# Notebook: A Nanobody Against a Bleomycin Resistance Protein

The target was a bacterial bleomycin resistance protein, possibly one domain of it. Proteins of this family protect cells by binding the drug and keeping it from DNA. The binder was a nanobody of 113 residues. Every structure and every outcome below was computed by a prediction model, so they are reasonable guesses, not measurements.

Target sequence: MTQFLCAEPQLYVQDLDRALHFYTVQLGFSAAFVYGEPPFYTQVVRGGARLNLRHEDEPVIEPTRRERESLITATIALDDADALYAEYTAAGVPFAQALREEPWGARTFLVRDPDGNLLLFAGAGRS

The site joined three kinds of surface. A helix offered Asp17, Arg18, Leu20, His21, Thr24 and Val25; strands offered Ser30, Ala31 and Val34; loops added Gly28, Phe29, Glu37 and Pro39. It was therefore mixed: a charged end at Asp17 and Arg18, greasy patches, and exposed backbone around Phe29 to Ala31.

Starting binder sequence: QVQLVESGGGLVQPGRSLRLSCAASGYSIRLFPAAWYRQAPGKQRELVASIYVSGKTEYADSVKGRFTISRDNGKNTVYLQMNSLKPEDTAVYYCNVNGPRYWGQGTQVTVSS

Modelled complex:
Amino acid sequence: MTQFLCAEPQLYVQDLDRALHFYTVQLGFSAAFVYGEPPFYTQVVRGGARLNLRHEDEPVIEPTRRERESLITATIALDDADALYAEYTAAGVPFAQALREEPWGARTFLVRDPDGNLLLFAGAGRS
Amino acid sequence: QVQLVESGGGLVQPGRSLRLSCAASGYSIRLFPAAWYRQAPGKQRELVASIYVSGKTEYADSVKGRFTISRDNGKNTVYLQMNSLKPEDTAVYYCNVNGPRYWGQGTQVTVSS
Repeated sequence: MTQFLCAEPQLYVQDLDRALHFYTVQLGFSAAFVYGEPPFYTQVVRGGARLNLRHEDEPVIEPTRRERESLITATIALDDADALYAEYTAAGVPFAQALREEPWGARTFLVRDPDGNLLLFAGAGRS
Repeated sequence: QVQLVESGGGLVQPGRSLRLSCAASGYSIRLFPAAWYRQAPGKQRELVASIYVSGKTEYADSVKGRFTISRDNGKNTVYLQMNSLKPEDTAVYYCNVNGPRYWGQGTQVTVSS
């Protein structure tokens, strides 16, 4: 029987050099591979989180709509959202939403990458 | 297998210069961003300088104009040139290549009269 191992979201970026720097230097991911000459595709990983970054010349989602409708590109589940929020604050990460508690108890914050992709970081409620 | 080794730290007087080196072994640094961080006693580790794969550079405001990050892919090494050193630059300096996966032991820089 075929086992499903994971899903790997595809994020689109207009400048792979800039995106790779942001995800590694500021967000603490590591590139698992870099493909192309010149590079046009990479996968960044941190723990169980795997994100594919692909170059596109034009925005994939209209930026004004993205912001108006809060179109989340990916949700990243965490064991400790508060600890990561503190790490990212110290690194100067640009938050689209500060750390907050949701009505269902989760602790969340949003990060906007340089291309406008919105990443929702979500951890269990504090106990 | 994979290692980053920082060197070039020391005790210097204010206004002097030091050049830090970060030698990588076990993999090529060519395709990855690199950065220098520092941590003073009782403070959080902070980003000092970073270099993109393209060669673009960024600096913390506190060091801009005084510090220069560079890399030599042929020597598999990242550098931090630190000029006009001040007492507030005293810290352990760490390099990193390809995110936080590989950290070295750091090199101590002490700026004191």

Residues are numbered sequentially along each chain, not by an antibody scheme. In the starting model, CDR1 (Leu31, Phe32, Pro33) covered the greasy patches, CDR2 (Ser50 to Ser54) lay along the helix, and CDR3 (Asn98 to Gly101's neighborhood) ran beside Ser30. The starting design was the first current lead.

## Round 1: P100G and R101G

Both changes fell in CDR3. The binder's Pro100 packed against the target's Gly28, and its neighbor Arg101 lay against Ser30. With glycine at both positions, the design was superior by the score, and it became the current lead. Gly100 now paired backbone to backbone with Phe29, and its backbone also bonded to Ser30, as did that of Gly101. A likely reason is that glycine, small and flexible, let the loop's backbone come close, whereas proline has no backbone N-H to offer.

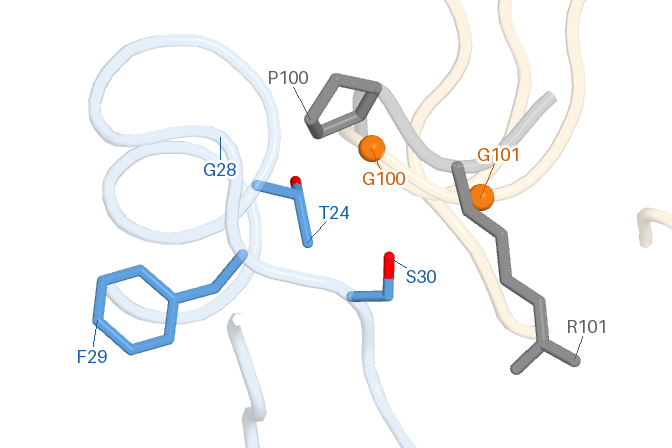
Close-up of P100G and R101G, with the old side chains in gray, the new ones in orange, and target residues Thr24, Gly28, Phe29 and Ser30 in blue. In every panel, a dashed line is a polar contact in that particular model; the text follows the consensus of the predictions, so the two can differ.

## Round 2: Y52F and N98T

Tyr52 in CDR2 packed over the target's Asp17, Arg18 and His21. Asn98 in CDR3 bonded to Ser30 through its backbone and to the backbone of Ala31 through its side chain, while also packing on both. This pair was far inferior by the score, and the current lead stayed. The model no longer settled on a trustworthy docking, so no new contacts could be read. Threonine lacks asparagine's amide, which may have cost the Ala31 bond, but the effect of Y52F could not be separated.

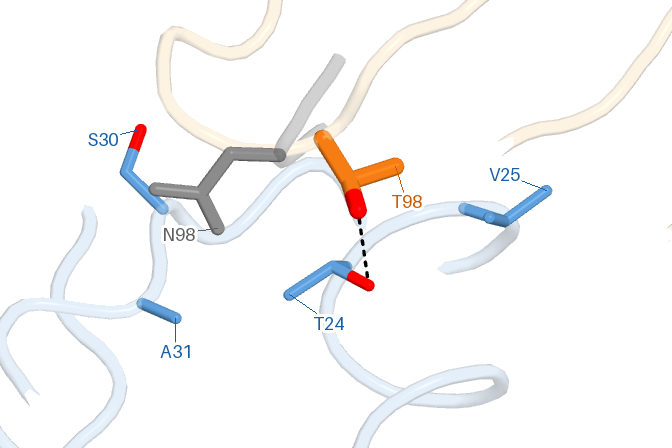
Close-up of N98T beside target residues Thr24, Val25, Ser30 and Ala31.

## Round 3: E58Q and G100M

Glu58, at the edge of CDR2, only grazed His21. Gly100 held the backbone bonds to Phe29 and Ser30 gained in the first round. Judged by the score, the double change was inferior by a wide margin and was dropped. Gln58 still grazed His21, but Met100 kept only a slight touch on Ser30. Elsewhere, the binder's Ala35 gained packing on Val25 while Leu31 lost Val34. Methionine's bulk probably kept the loop from its close backbone pairing.

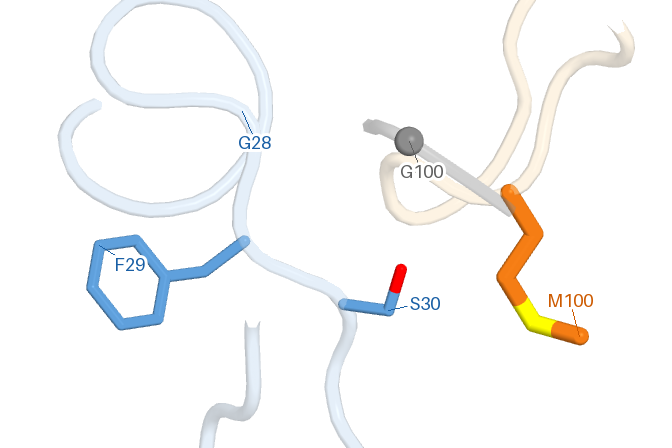
Close-up of G100M beside target residues Gly28, Phe29 and Ser30.

## Round 4: P33N and V53I

Pro33 in CDR1 packed on the target's Leu20 and His21; Val53 in CDR2 used its backbone to bond to Asp17. Far inferior by the score, this version left the current lead in place. The predicted docking was too uncertain to interpret. Polar asparagine may suit the greasy side of Leu20 less well than proline. V53I was a mild swap between greasy residues, though its share in the loss remained unknown.

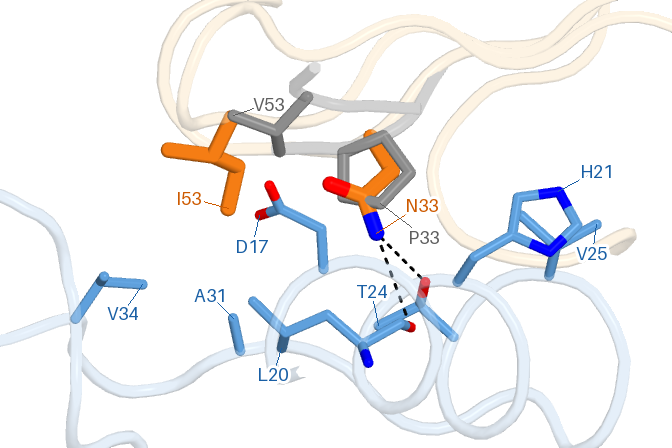
Close-up of P33N and V53I, with target residues including Asp17, Leu20, His21 and Val34.

## Round 5: S54H and G100W

Ser54 in CDR2 bonded to Asp17 through both backbone and side chain, and Gly100 still made its backbone bonds to Phe29 and Ser30. The changes brought a large drop, and the result was inferior by the score to the current lead, which was kept. His54 retained both kinds of bond to Asp17 and added packing there. Trp100, however, found no lasting partner, and the whole binder shifted: Leu31 lost Val34, Gly101 lost Ser30, and Ala35 picked up Val25. The likeliest strain was the large indole ring in a place that had held glycine.

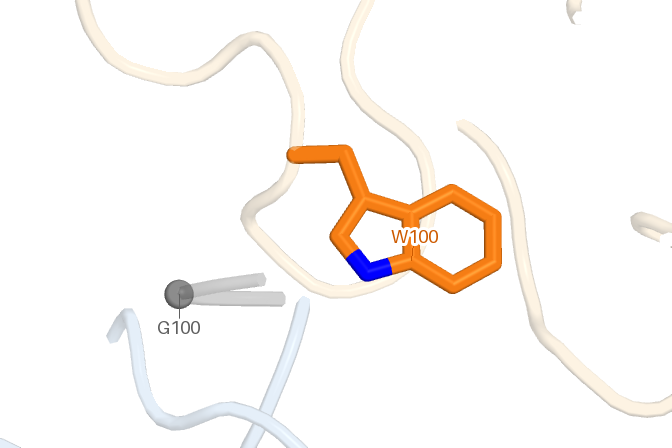
Close-up of G100W, with the old binder laid onto the new pose and no target residue close enough to be drawn.

## Round 6: Y52D and N98L

Here Tyr52, packed across Asp17, Arg18 and His21, became aspartate, and Asn98, bonded to Ser30 and Ala31, became leucine. By the score the pair was far inferior, so neither change was carried forward. No dependable placement emerged. Leucine's side chain cannot form hydrogen bonds, so the link to the Ala31 backbone could not have survived; aspartate, meanwhile, gave up tyrosine's broad ring. Either loss might have been enough.

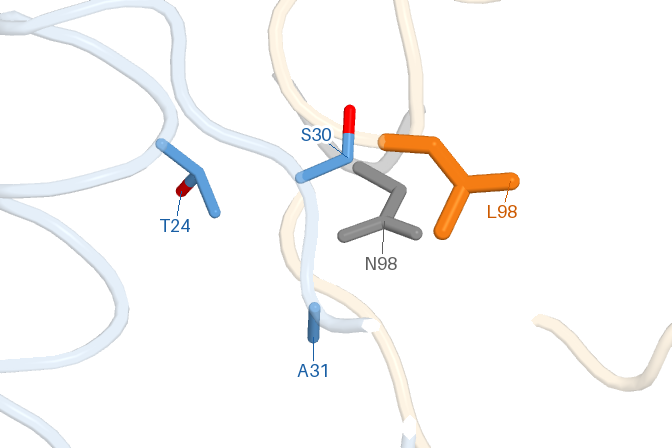
Close-up of N98L, with the variant laid onto the earlier design's pose beside target residues Thr24, Ser30 and Ala31.

## Round 7: F32V and P33V

Two neighbors in CDR1 changed together. Phe32 packed on the target's Ala31, and Pro33 on Leu20 and His21. The outcome was heavily inferior by the score, leaving the current lead untouched. The model lost confidence in how the two proteins met. Both new residues were still greasy, so polarity does not explain the fall; the loss of proline's rigidity at position 33 is one possibility.

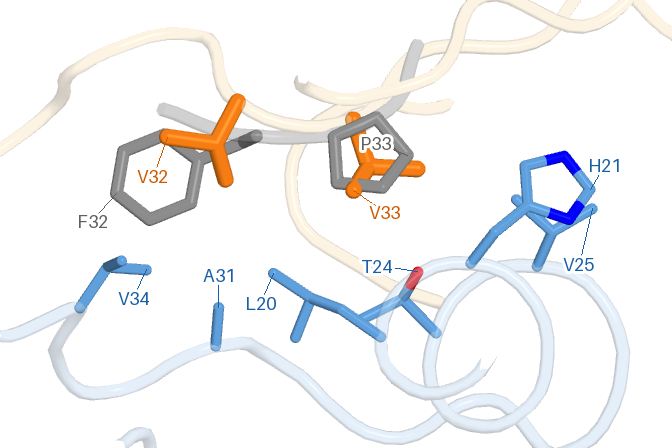
Close-up of P33V and F32V, with target residues including Leu20, His21, Ala31 and Val34.

## Round 8: Y52L and G100S

Tyr52 was exchanged for leucine, giving up the ring that lay over Asp17, Arg18 and His21. Gly100, bonded through its backbone to Phe29 and Ser30, became serine. The current lead survived again, since this version was far inferior by the score. Its docking was not predicted with any certainty. Serine is small, so bulk alone is a weak explanation; leucine's lack of an aromatic ring may have mattered more, though the pair does not settle it.

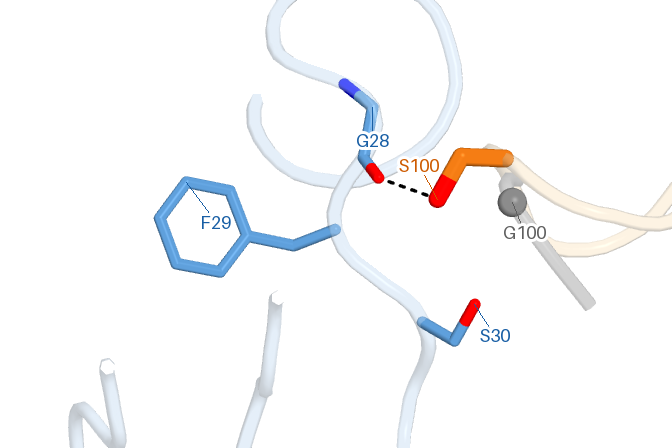
Close-up of G100S beside target residues Gly28, Phe29 and Ser30.

## Round 9: L31F and P33G

Leu31 packed on the target's Val34, at the strand side of the site, and Pro33 on Leu20 and His21. With phenylalanine and glycine in their places, the design fell far behind and was inferior by the score. The current lead was retained. Again, there was no reliable pose to read. Glycine has no side chain to rest on Leu20 and His21, which fits the loss, but the larger ring at position 31 could also have contributed.

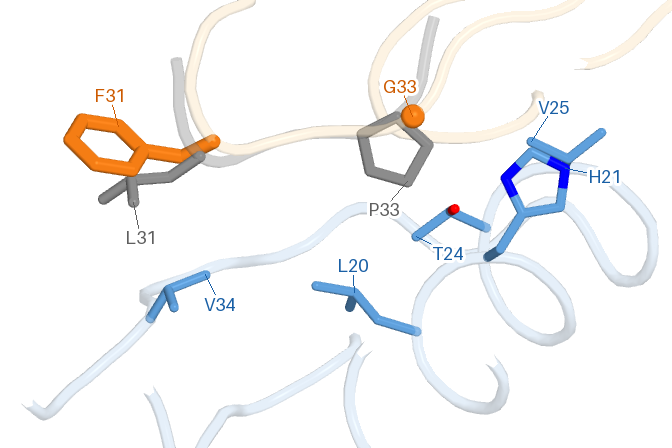
Close-up of P33G and L31F, with target residues including Leu20, His21, Val25 and Val34.

## Round 10: S50D and Y52I

Ser50 in CDR2 made a hydrogen bond to His21 and packed on His21 and Val25. Two residues along, Tyr52 covered Asp17, Arg18 and His21. The substitutions left a design far inferior by the score, and they were discarded. The model could not place the binder with confidence. Aspartate put a charge where a small neutral residue had sat against greasy Val25, while isoleucine removed the aromatic ring; the two effects could not be told apart.

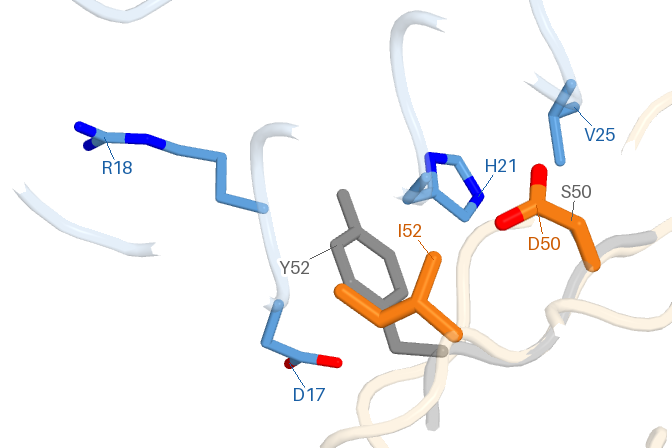
Close-up of Y52I and S50D, with the variant laid onto the earlier design's pose beside target residues Asp17, Arg18, His21 and Val25.

## Round 11: Y52D and G99A

Tyr52 was again replaced by aspartate, this time alongside a change at Gly99, a CDR3 residue that lay lightly against Thr24, Phe29 and Ser30. Once more the score made the new version inferior, and by a large amount; the current lead stood. No firm interface was predicted. An aspartate near the target's Asp17 might meet repulsion between like charges, though nearby Arg18 complicates that reading. Alanine adds only a methyl group.

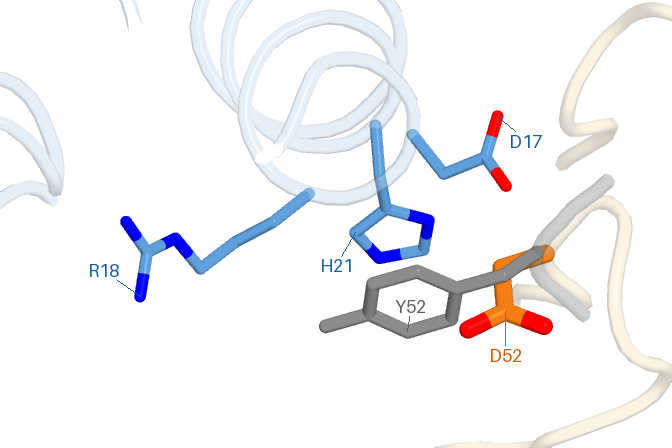
Close-up of Y52D beside target residues Asp17, Arg18 and His21.

## Round 12: F32V and G100A

Phe32 packed on Ala31 of the target, and Gly100 used its backbone to bond to Phe29 and Ser30. The new pair, valine and alanine, was superior by the score, and both changes were carried into the current lead. Val32 touched Leu20 and Ala31 only lightly. Ala100 kept the backbone pairing with Phe29 but not the bond to Ser30. The contacts, fewer on balance, do not explain the gain. Alanine's small size does at least fit the surviving backbone pairing.

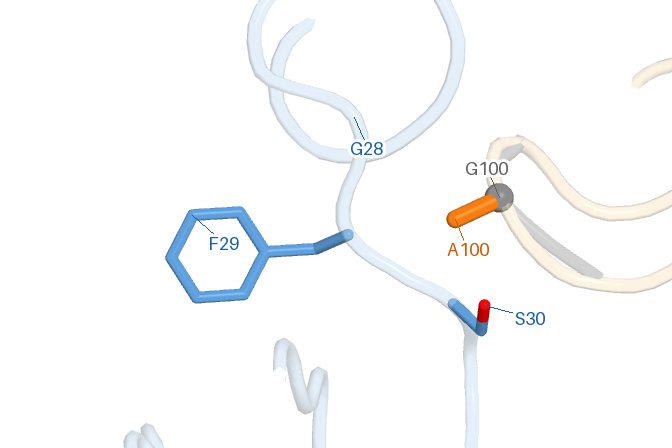
Close-up of G100A beside target residues Gly28, Phe29 and Ser30.

## Round 13: Y52L and G101K

Tyr52 still lay over Asp17, Arg18 and His21, and Gly101 bonded to Ser30 through its backbone. Leucine and lysine took their places. This was far inferior by the score, so the current lead was unchanged. This time a pose could be read: Leu52 still packed on Asp17 and His21 but had lost Arg18, while Lys101 kept the backbone bond and added packing on Ser30. That modest loss hardly accounts for so large a drop, though leucine cannot replace tyrosine's aromatic face.

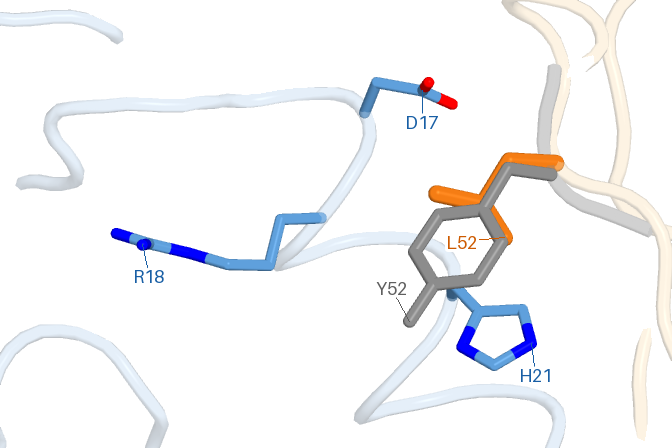
Close-up of Y52L beside target residues Asp17, Arg18 and His21.

## Round 14: V32W and N98T

Val32 made light contact with Leu20 and Ala31, whereas Asn98 held Ser30 and the backbone of Ala31. Tryptophan and threonine replaced them, and the result was inferior by the score to a large degree. Neither was kept. The model offered no convincing docking. Tryptophan is much bulkier than valine and may have crowded the site; threonine again lacked the amide of asparagine.

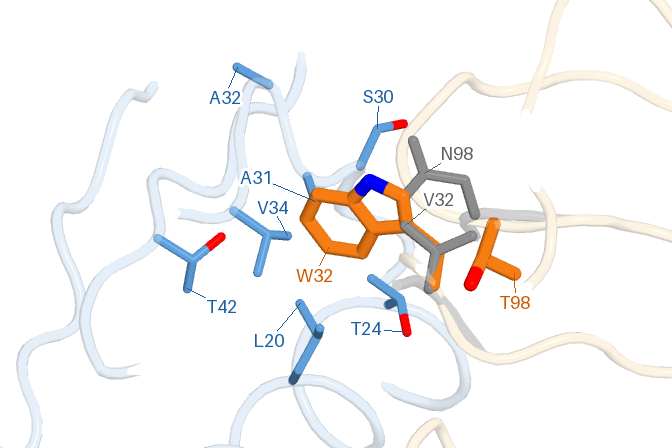
Close-up of N98T and V32W, with the variant laid onto the earlier design's pose and target residues including Leu20, Ser30, Ala31 and Val34.

## Round 15: V53N and G99V

Val53 bonded to Asp17 through its backbone, and Gly99 sat lightly against Thr24, Phe29 and Ser30. After the changes to asparagine and valine, the design was far inferior by the score, and the current lead remained. Its predicted placement was not trustworthy. Valine's branched side chain may have been too much for the tight space at position 99, but V53N could equally have done harm.

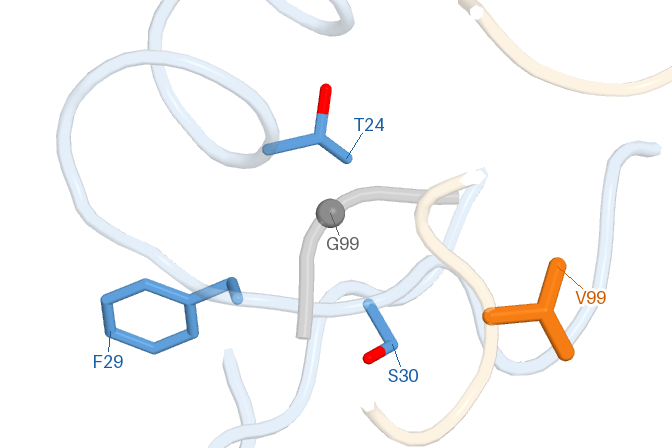
Close-up of G99V, with the variant laid onto the earlier design's pose beside target residues Thr24, Phe29 and Ser30.

## Round 16: V32F and G99T

The first change returned position 32 to phenylalanine in place of the lightly touching valine. The second put threonine at Gly99, which brushed Thr24, Phe29 and Ser30. By the score the outcome was inferior, again by a wide gap, and the current lead was kept. Phe32 packed on Ala31 once more, and Ala35 and Tyr37 both gained contact with Val25. Yet Thr99 had no steady contact, and Ala100 lost its pairing with Phe29. Since Phe32 had served in an earlier lead, the added bulk at position 99 is the likelier cause.

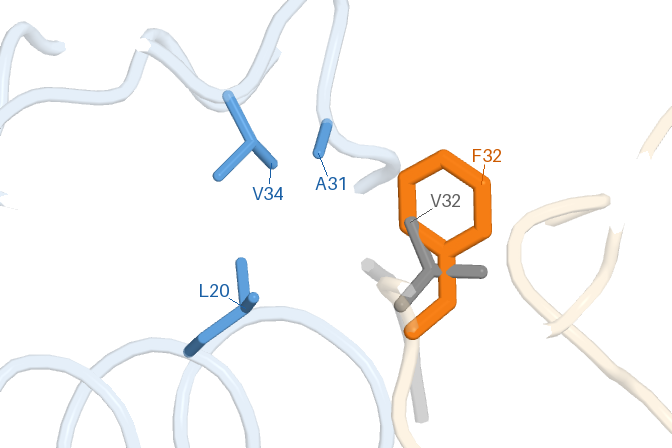
Close-up of V32F beside target residues Leu20, Ala31 and Val34.

## Round 17: V32P and S50K

Val32, with its light touch on Leu20 and Ala31, became proline. Ser50, which bonded to His21 and packed on His21 and Val25, became lysine. Neither change was adopted: the version was far inferior by the score. The binder had no clear predicted resting place. Lysine is long and charged where serine was small and neutral, a plausible source of trouble, although proline may have altered the CDR1 backbone as well.

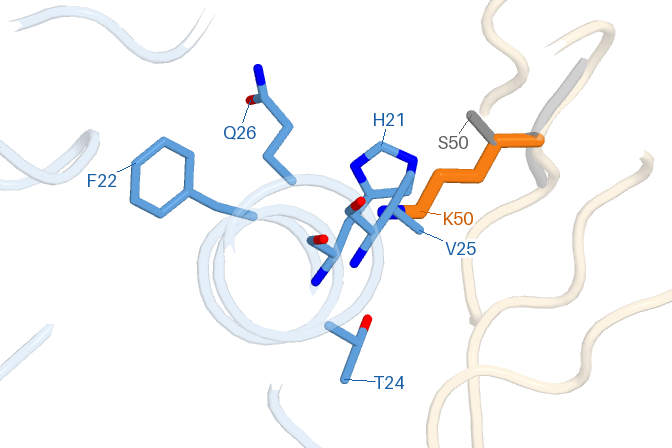
Close-up of S50K, with the variant laid onto the earlier design's pose and target residues including His21, Thr24 and Val25.

## Round 18: N98W and A100S

Asn98 bonded to Ser30 and to the Ala31 backbone, and Ala100 paired its backbone with that of Phe29. Tryptophan and serine replaced them. The score put this version far below the current lead, inferior like others at these positions, and it was set aside. No confident interface remained to inspect. Tryptophan is far larger than asparagine and lacks its amide, a likely handicap, while the part played by serine stayed unclear.

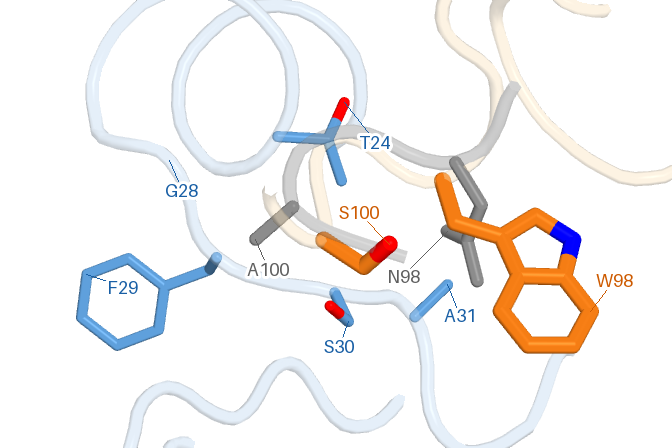
Close-up of N98W and A100S beside target residues Thr24, Gly28, Phe29, Ser30 and Ala31.

## The best design

The best design overall was the lead set by F32V and G100A. Relative to the start it carried F32V, P100A and R101G, and it was superior by the score.

Final binder sequence: QVQLVESGGGLVQPGRSLRLSCAASGYSIRLVPAAWYRQAPGKQRELVASIYVSGKTEYADSVKGRFTISRDNGKNTVYLQMNSLKPEDTAVYYCNVNGAGYWGQGTQVTVSS

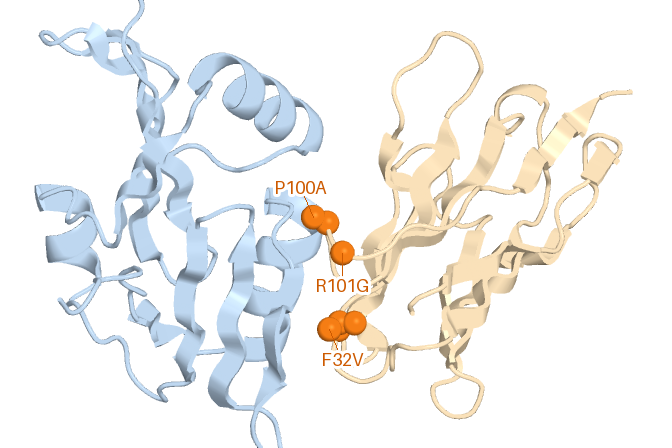
The whole final complex, with the target in pale blue, the binder in pale orange, and the side chains that differ from the start as orange spheres.

## What this target wants from a binder

The predictions favor a tyrosine at position 52, lying over the target's Asp17, Arg18 and His21. Phenylalanine, leucine, isoleucine and aspartate all failed there, though always beside a second change. They also favor asparagine at 98, whose backbone reaches Ser30 and whose side chain reaches the Ala31 backbone; threonine, leucine and tryptophan fared badly in its place, with the same caution.

In CDR3, small residues look best. Position 100 did well as glycine, then as alanine, with the backbone pairing to Phe29 present in both. Methionine and tryptophan there coincided with its loss, and serine, though small, did not succeed in either pairing. Glycine is the safer choice at 99, and glycine served well at 101, where lysine came only with Y52L.

In CDR1, proline at 33 suits the patch formed by Leu20 and His21; asparagine, valine and glycine all appeared in losing pairs. Position 32 is more forgiving, since both phenylalanine and valine featured in leads, but tryptophan and proline did not. Leu31 against Val34 is worth keeping, though its one replacement was tested only with P33G.

Along the helix, a small, neutral serine at 50 is favored over aspartate or lysine. Val53 and Ser54 both bond to Asp17, and their replacements never helped, though none was tested alone. Framework Leu47, packed on Val25, was never varied. Above all, the predictions warn against bulk in the tight CDR3 turn and against giving up Tyr52 or Asn98. Single changes would be the clearest next test of each point.